# Side-chain swaps in a nanobody against a ChrR-like cupin

The target was a bacterial ChrR-like cupin domain-containing protein.

Target sequence: MHPEIIAQEGYTAVSVDESPVRELFPGIRVRPLWTGTTGAHANVLEMDPGTSWPHRDVHEPGPEEVYVVAGTFNDGARDYPAGTFLHAPAGSWHVPSTTTGCTLFVFYPEG

Starting nanobody, numbered sequentially along the chain: EVQLVESGGGVVQPGGSLRLSCAASGFILRVLGEYWYRQAAGIERELIASIDPYGYTEYADSVKGRFTISRDNSENTMYLQMNSLRAEDTGLYYCVKLTRYRDSSGLIVYAVHWGQGTLVTVSS

Backbone model:
């Protein structure tokens, strides 16, 4: 057993189920998980079946990294099943949607 | 608390023009998107115009070519210029902003803010 692991400064564990939730658009929710000191941050994004982001989702100031945890994510051009990783460069955009519903882990390494 | 207040609504004849304004108050760290929605009686709210942080605009087909969204960042104000108005444009018009900010615990969070709406009536 190594109890010193959890005593390390900044070492954090968060359950998604216990994270606060905000509905951004009807049927689309965000759960913030973690924010680093330089503005890097991680969220879970939940989209109910048949929902879409209502406009371009522009990635700034930095890139957006997405892992499809469950369901199928559509970026406006293609469907991506669970187990897919996407790297969206800074300044790029997509229009998220889903027919089935989806759960995404989303990380912003540069804010 | 962020508050959005729309103004500029009123009664206008078909073919007329109105300019809506949306003033924001409260502390806003970063705006990720700005939108106009409208709602006619008995109908779900419709996204009609958007402007992103780079100034890229999108419009619903029903208003394209007649409406123009713009903003003045120095005044923290967003506008909707509505030309060639039709009876079908009658409804309650909402300004909406997607923001991100750091909460009291230091966590970066996202929020959508809605104004209370301004009524536009197009009647002959």

None of these binders was made or assayed, and all structures and binding effects are computed predictions.

## 1. Y35T+Y110S

Per the model, Y35T+Y110S probably boosted affinity. In CDR1, Y35 had hydrogen-bonded to and rested against target H55, which threonine hardly reached. In CDR3, S110 kept the contact with target L24 but gave up the tyrosine's packing and hydrogen bond to target H41. New contacts formed with target V58, P61 and G91, so the smaller side chains may have let the binder settle better, though neither swap can be credited alone. This design became the template.

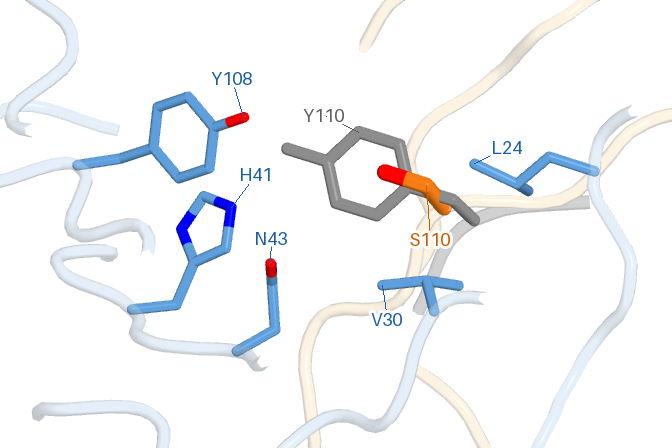
Y110S beside target L24, V30 and H41, with the old side chain gray, the new one orange and target residues blue. Throughout, dashed lines are the polar contacts of just the one model drawn; only those that persist from model to model count as bonds in the text.

## 2. Y56E

Y56E, modeled next, appeared to impair binding severely. Tyrosine and glutamate at this CDR2 position both lay against target R56, but the acid formed no salt bridge. An aromatic face probably suited the arginine better than another carboxylate near binder D52.

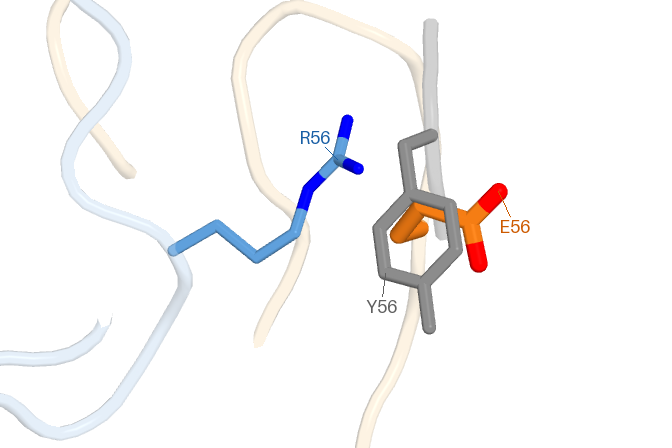
Y56E next to target R56.

## 3. I108L

The I108L variant was predicted to perform worse than the template. Leucine retained this CDR3 residue's backbone hydrogen bond to target T35 and its packing against target T35, G39 and H41, while contacts elsewhere came and went. The site may prefer isoleucine's β-branched shape, but the local contacts did not explain the loss.

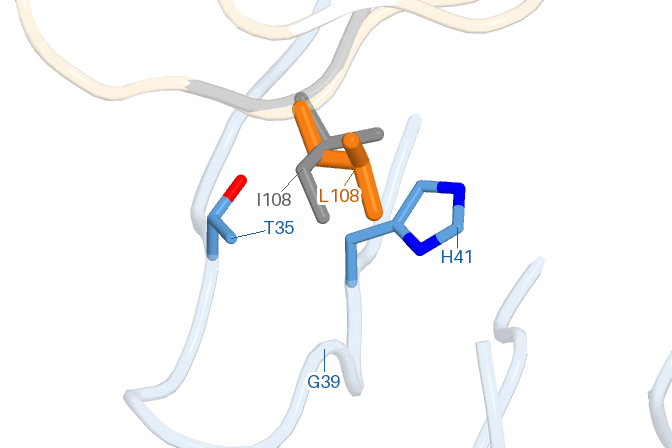
I108L among target T35, G39 and H41.

## 4. R30F

Against the template, R30F likely lost on predicted binding. The CDR1 arginine had formed a salt bridge with target E60 and also leaned on target P61, whereas phenylalanine only lay against E60. Losing the charge pair was a plausible cost in this template, even though binder D103 gained one with target R22.

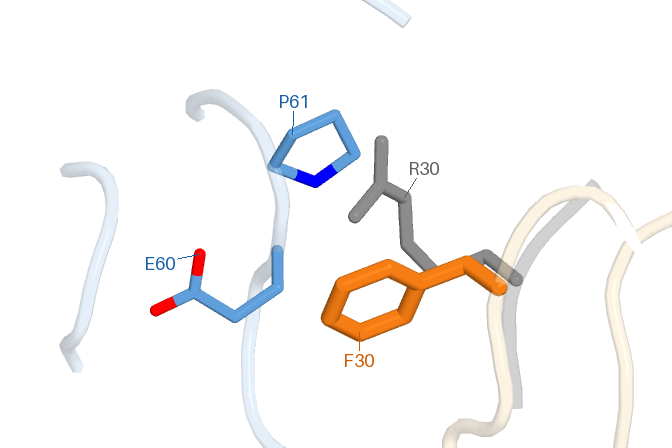
R30F beside target E60 and P61.

## 5. A111W

In the model, A111W probably left the binder holding the target far less tightly. The CDR3 alanine had only grazed target R22 and L24. Tryptophan pressed against target R22 and P32, and the pose shifted, bringing binder Y37 onto target F25 and P26 while CDR2 lost packing with target E60 and G91. The indole seemed too large for the original arrangement.

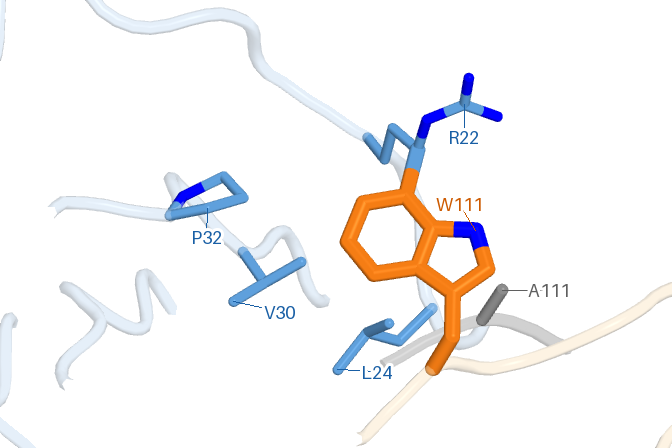
A111W with target R22, L24, V30 and P32.

## 6. A111M

The A111M variant's computed engagement with the target likely faded. Like alanine, methionine only skimmed target R22 and L24, and R22 traded a hydrogen bond with binder Y101 for a salt bridge with binder D103. Taken with the tryptophan result, this suggested that bulk here disturbed its neighbors for little return.

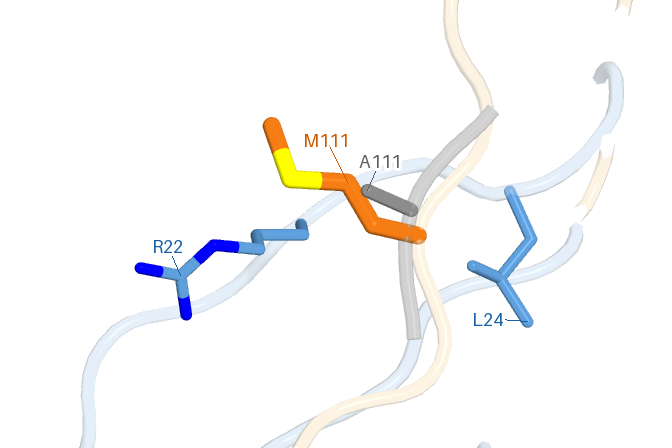
A111M near target R22 and L24.

## 7. I108H

Per the model, I108H probably lowered affinity sharply. Isoleucine had fitted against target T35, G39 and H41, but the variant could not be placed reliably on the target, so its contacts could not be read. A polar ring may be a poor substitute for an aliphatic side chain there.

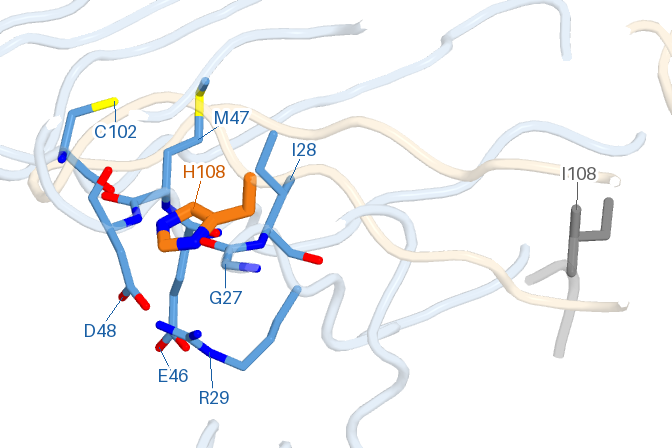
The I108H variant laid onto the template's pose, with target I28, R29, E46 and D48 among the residues drawn.

## 8. Y54Q

As modeled, Y54Q appeared to enhance binding. The CDR2 tyrosine had lain across target V58, E60 and G91. Glutamine kept the V58 contact and added hydrogen bonds to target R56, E60 and the G91 backbone. A flexible amide, able both to donate and to accept, presumably matched this polar patch better than the ring did. The template now carried Y35T+Y54Q+Y110S.

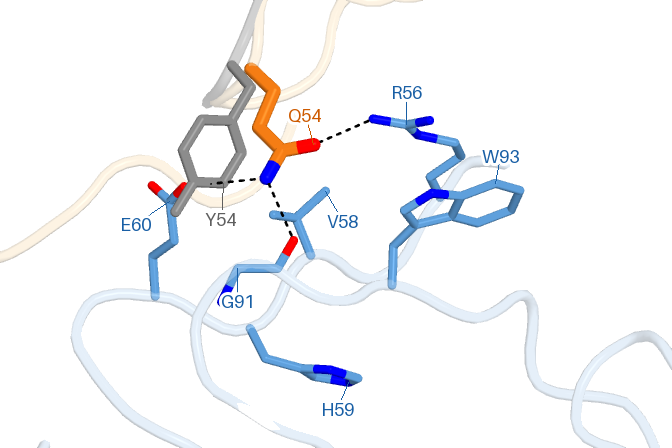
Y54Q among target R56, V58, E60 and G91.

## 9. R30T+G106S

The R30T+G106S variant was predicted to perform on par with the template. By now binder R30 hydrogen-bonded to the backbone of target E60, with no salt bridge, and packed against E60 and P61. Threonine scarcely reached either, but binder R100 took over the backbone bond, perhaps compensating. In CDR3, S106 stayed as peripheral to target T35 as glycine had been. Neither swap was kept.

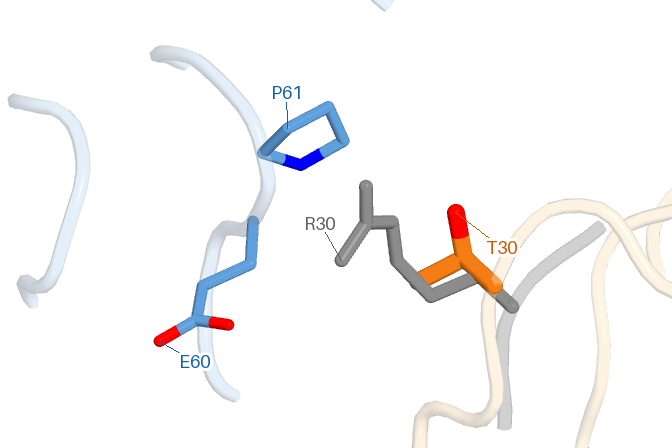
R30T beside target E60 and P61.

## 10. P53E+R100E

Against the template, P53E+R100E likely lost on modeled binding. P53 in CDR2 had sat against target V58, and R100 in CDR3 against target H41 and Y108. The glutamates made only glancing contact, and binder R30 lost its packing against target E60 and P61. Added negative charge near E60 may have compounded the lost packing, but the two swaps' effects could not be separated.

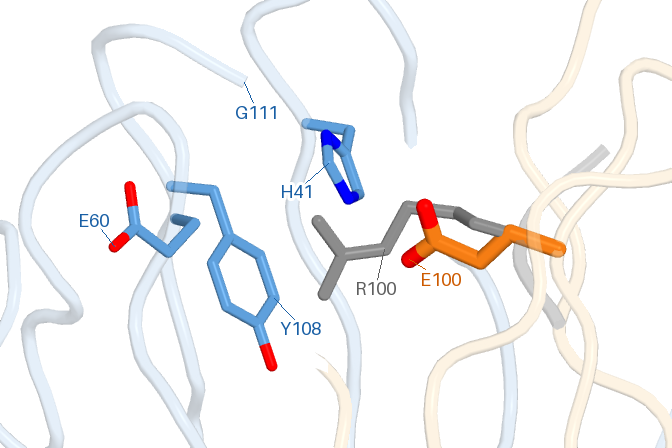
R100E with target H41, E60 and Y108.

## 11. Q54H

Q54H probably left predicted binding just as tight. Histidine contacted target V58 and G91 and kept the hydrogen bond to target E60, though not those to R56 and the G91 backbone. Ring packing may have offset the missing bonds. The template kept glutamine.

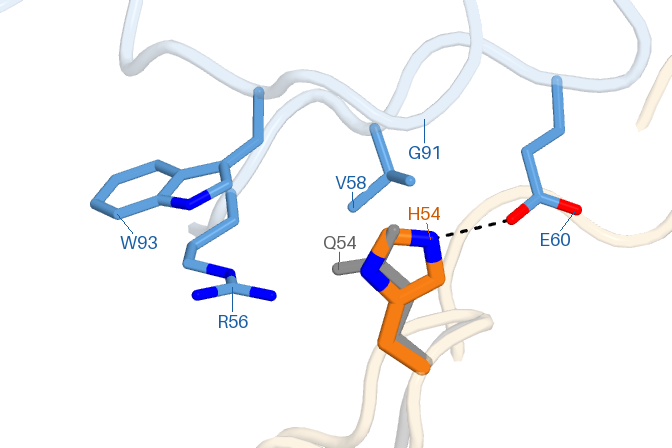
Q54H among target R56, V58, E60 and G91.

## 12. R30Y

The R30Y variant's modeled engagement likely remained steady. Tyrosine rested on target P61 but gave up arginine's packing and hydrogen bond with target E60. Unlike the earlier phenylalanine, it had no salt bridge to break, which may explain why a ring was tolerated this time. The swap was not retained.

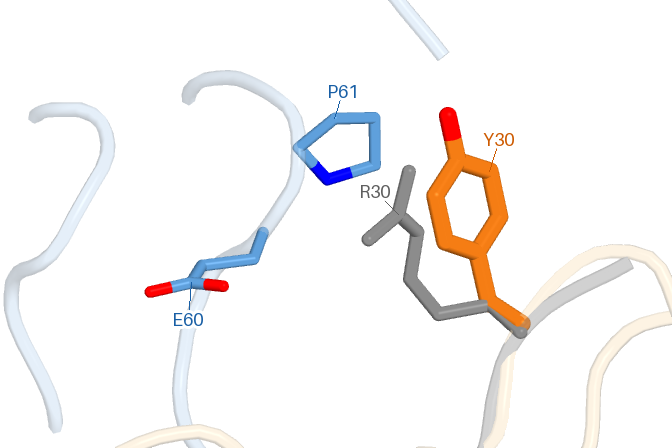
R30Y beside target E60 and P61.

## 13. G33N

Per the model, G33N probably did not alter affinity. The CDR1 glycine had hardly met target H55, whereas asparagine lay against it and made a hydrogen bond. That bond may only have repaid the cost of taking the amide out of water. Glycine stayed.

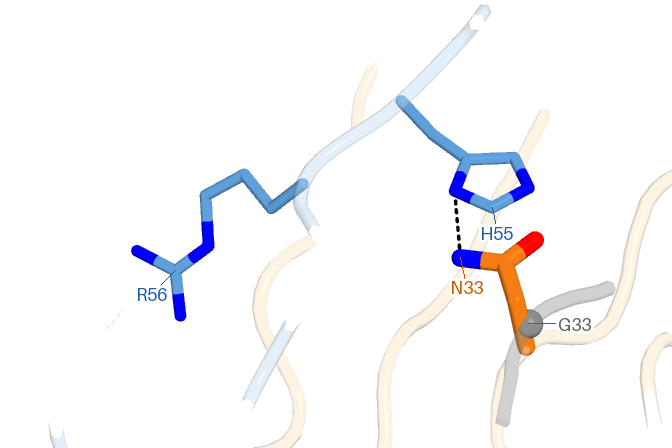
G33N near target H55 and R56.

## 14. I108H

Modeled on the template containing Q54, I108H appeared to impair binding greatly. The backbone hydrogen bond to target T35 and the packing against target T35, G39 and H41 all vanished, leaving histidine brushing target R22. Since even the main-chain bond went, the isoleucine side chain probably held this stretch of CDR3 in place.

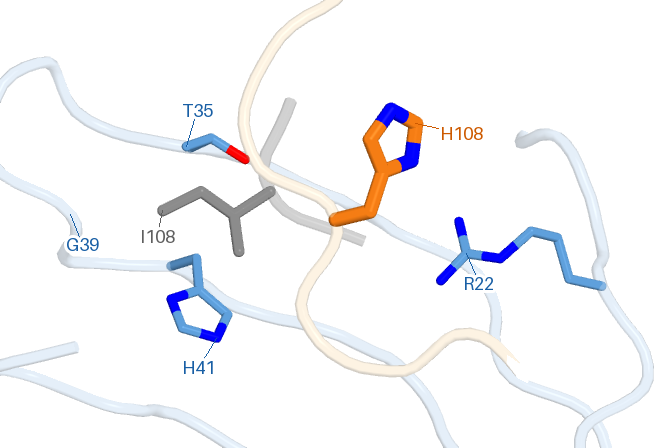
I108H with target R22, T35, G39 and H41.

## 15. R30S+S110P

The R30S+S110P variant was computed to perform about as well as the template. S30 lost arginine's hold on target E60 and P61 and found no lasting partner, while P110 kept serine's contact with target L24 and added target V30. Both swaps may have been neutral, or a hydrophobic gain may have balanced a loss in CDR1. Neither went forward.

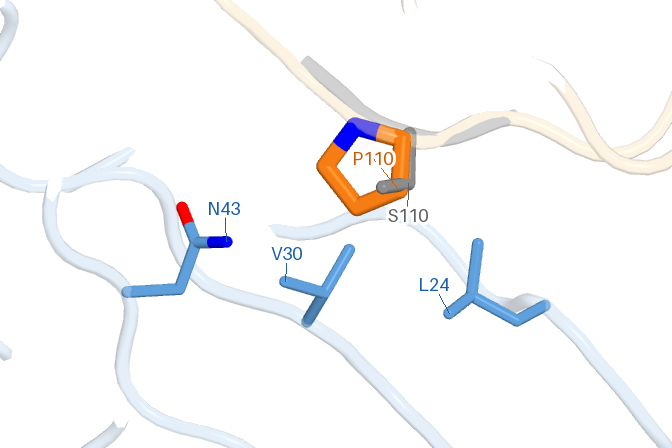
S110P near target L24, V30 and N43.

## 16. R30I+R100W

Against the template, R30I+R100W likely tied on predicted binding. I30 largely withdrew from target E60 and P61. W100 covered target H41 and Y108, as arginine had, and extended to target P61 and G111. There seemed to be room for a broad side chain at binder position 100, but the pair brought no net gain and was not kept.

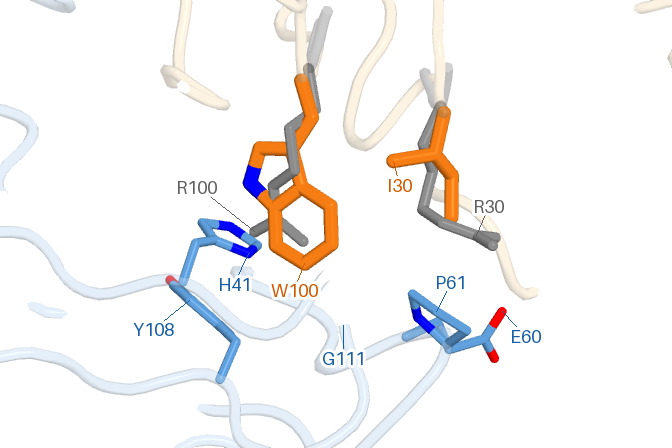
R30I+R100W with target H41, E60, P61, Y108 and G111.

## 17. Y101I

In the model, Y101I probably left the binder gripping the target more tightly. The CDR3 tyrosine had hydrogen-bonded to target R22, which isoleucine only grazed. However, binder L98 gained packing against target F25, and binder V109 against target R22 and V30. The benefit therefore looked indirect, perhaps from better seating of the loop. The swap joined the template.

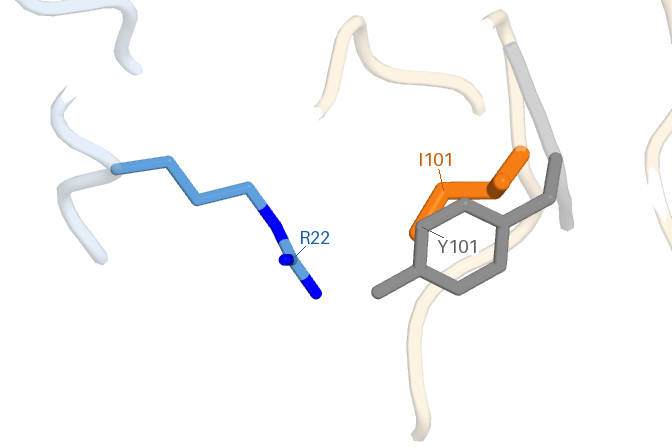
Y101I next to target R22.

## What the target wants from a binder

The best design was design 17, carrying Y35T+Y54Q+Y101I+Y110S. It was predicted to bind far better than the start, with a confidently modeled interface.

Final sequence: EVQLVESGGGVVQPGGSLRLSCAASGFILRVLGETWYRQAAGIERELIASIDPQGYTEYADSVKGRFTISRDNSENTMYLQMNSLRAEDTGLYYCVKLTRIRDSSGLIVSAVHWGQGTLVTVSS

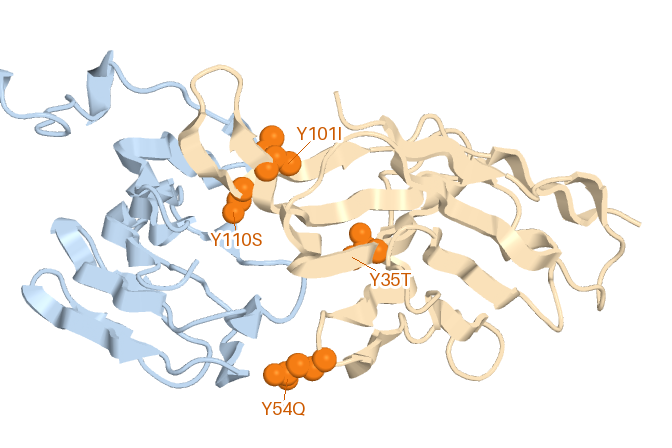
The whole final complex, with the target pale blue, the binder pale orange and side chains that differ from the start as orange spheres.

The predictions favored a largely aliphatic CDR3 against the target's strands. Binder I108 on target T35, G39 and H41 was especially demanding, as even leucine fell short. Binder L98, L107, V109 and V112, never varied, covered the hydrophobic surface of target L24, F25, V30, P32 and W34. The binder did best with alanine at 111 and isoleucine at 101, and the small T35 and S110, as a pair, beat the tyrosines.

At the target loop around R56 to E60, the predictions favored mixed chemistry from CDR2: aromatic Y56 against target R56, alongside the salt bridge from binder D52, and a hydrogen-bonding glutamine or histidine at 54. Binder position 30 was permissive in the template with Q54, and position 100 packed against target H41 and Y108 as either arginine or tryptophan.

The predictions argued against histidine at binder position 108, bulk at 111, glutamate at 56, and glutamates together at 53 and 100. An added hydrogen bond alone was a poor guide, since G33N gained one without benefit and Y101I lost one while improving predicted binding.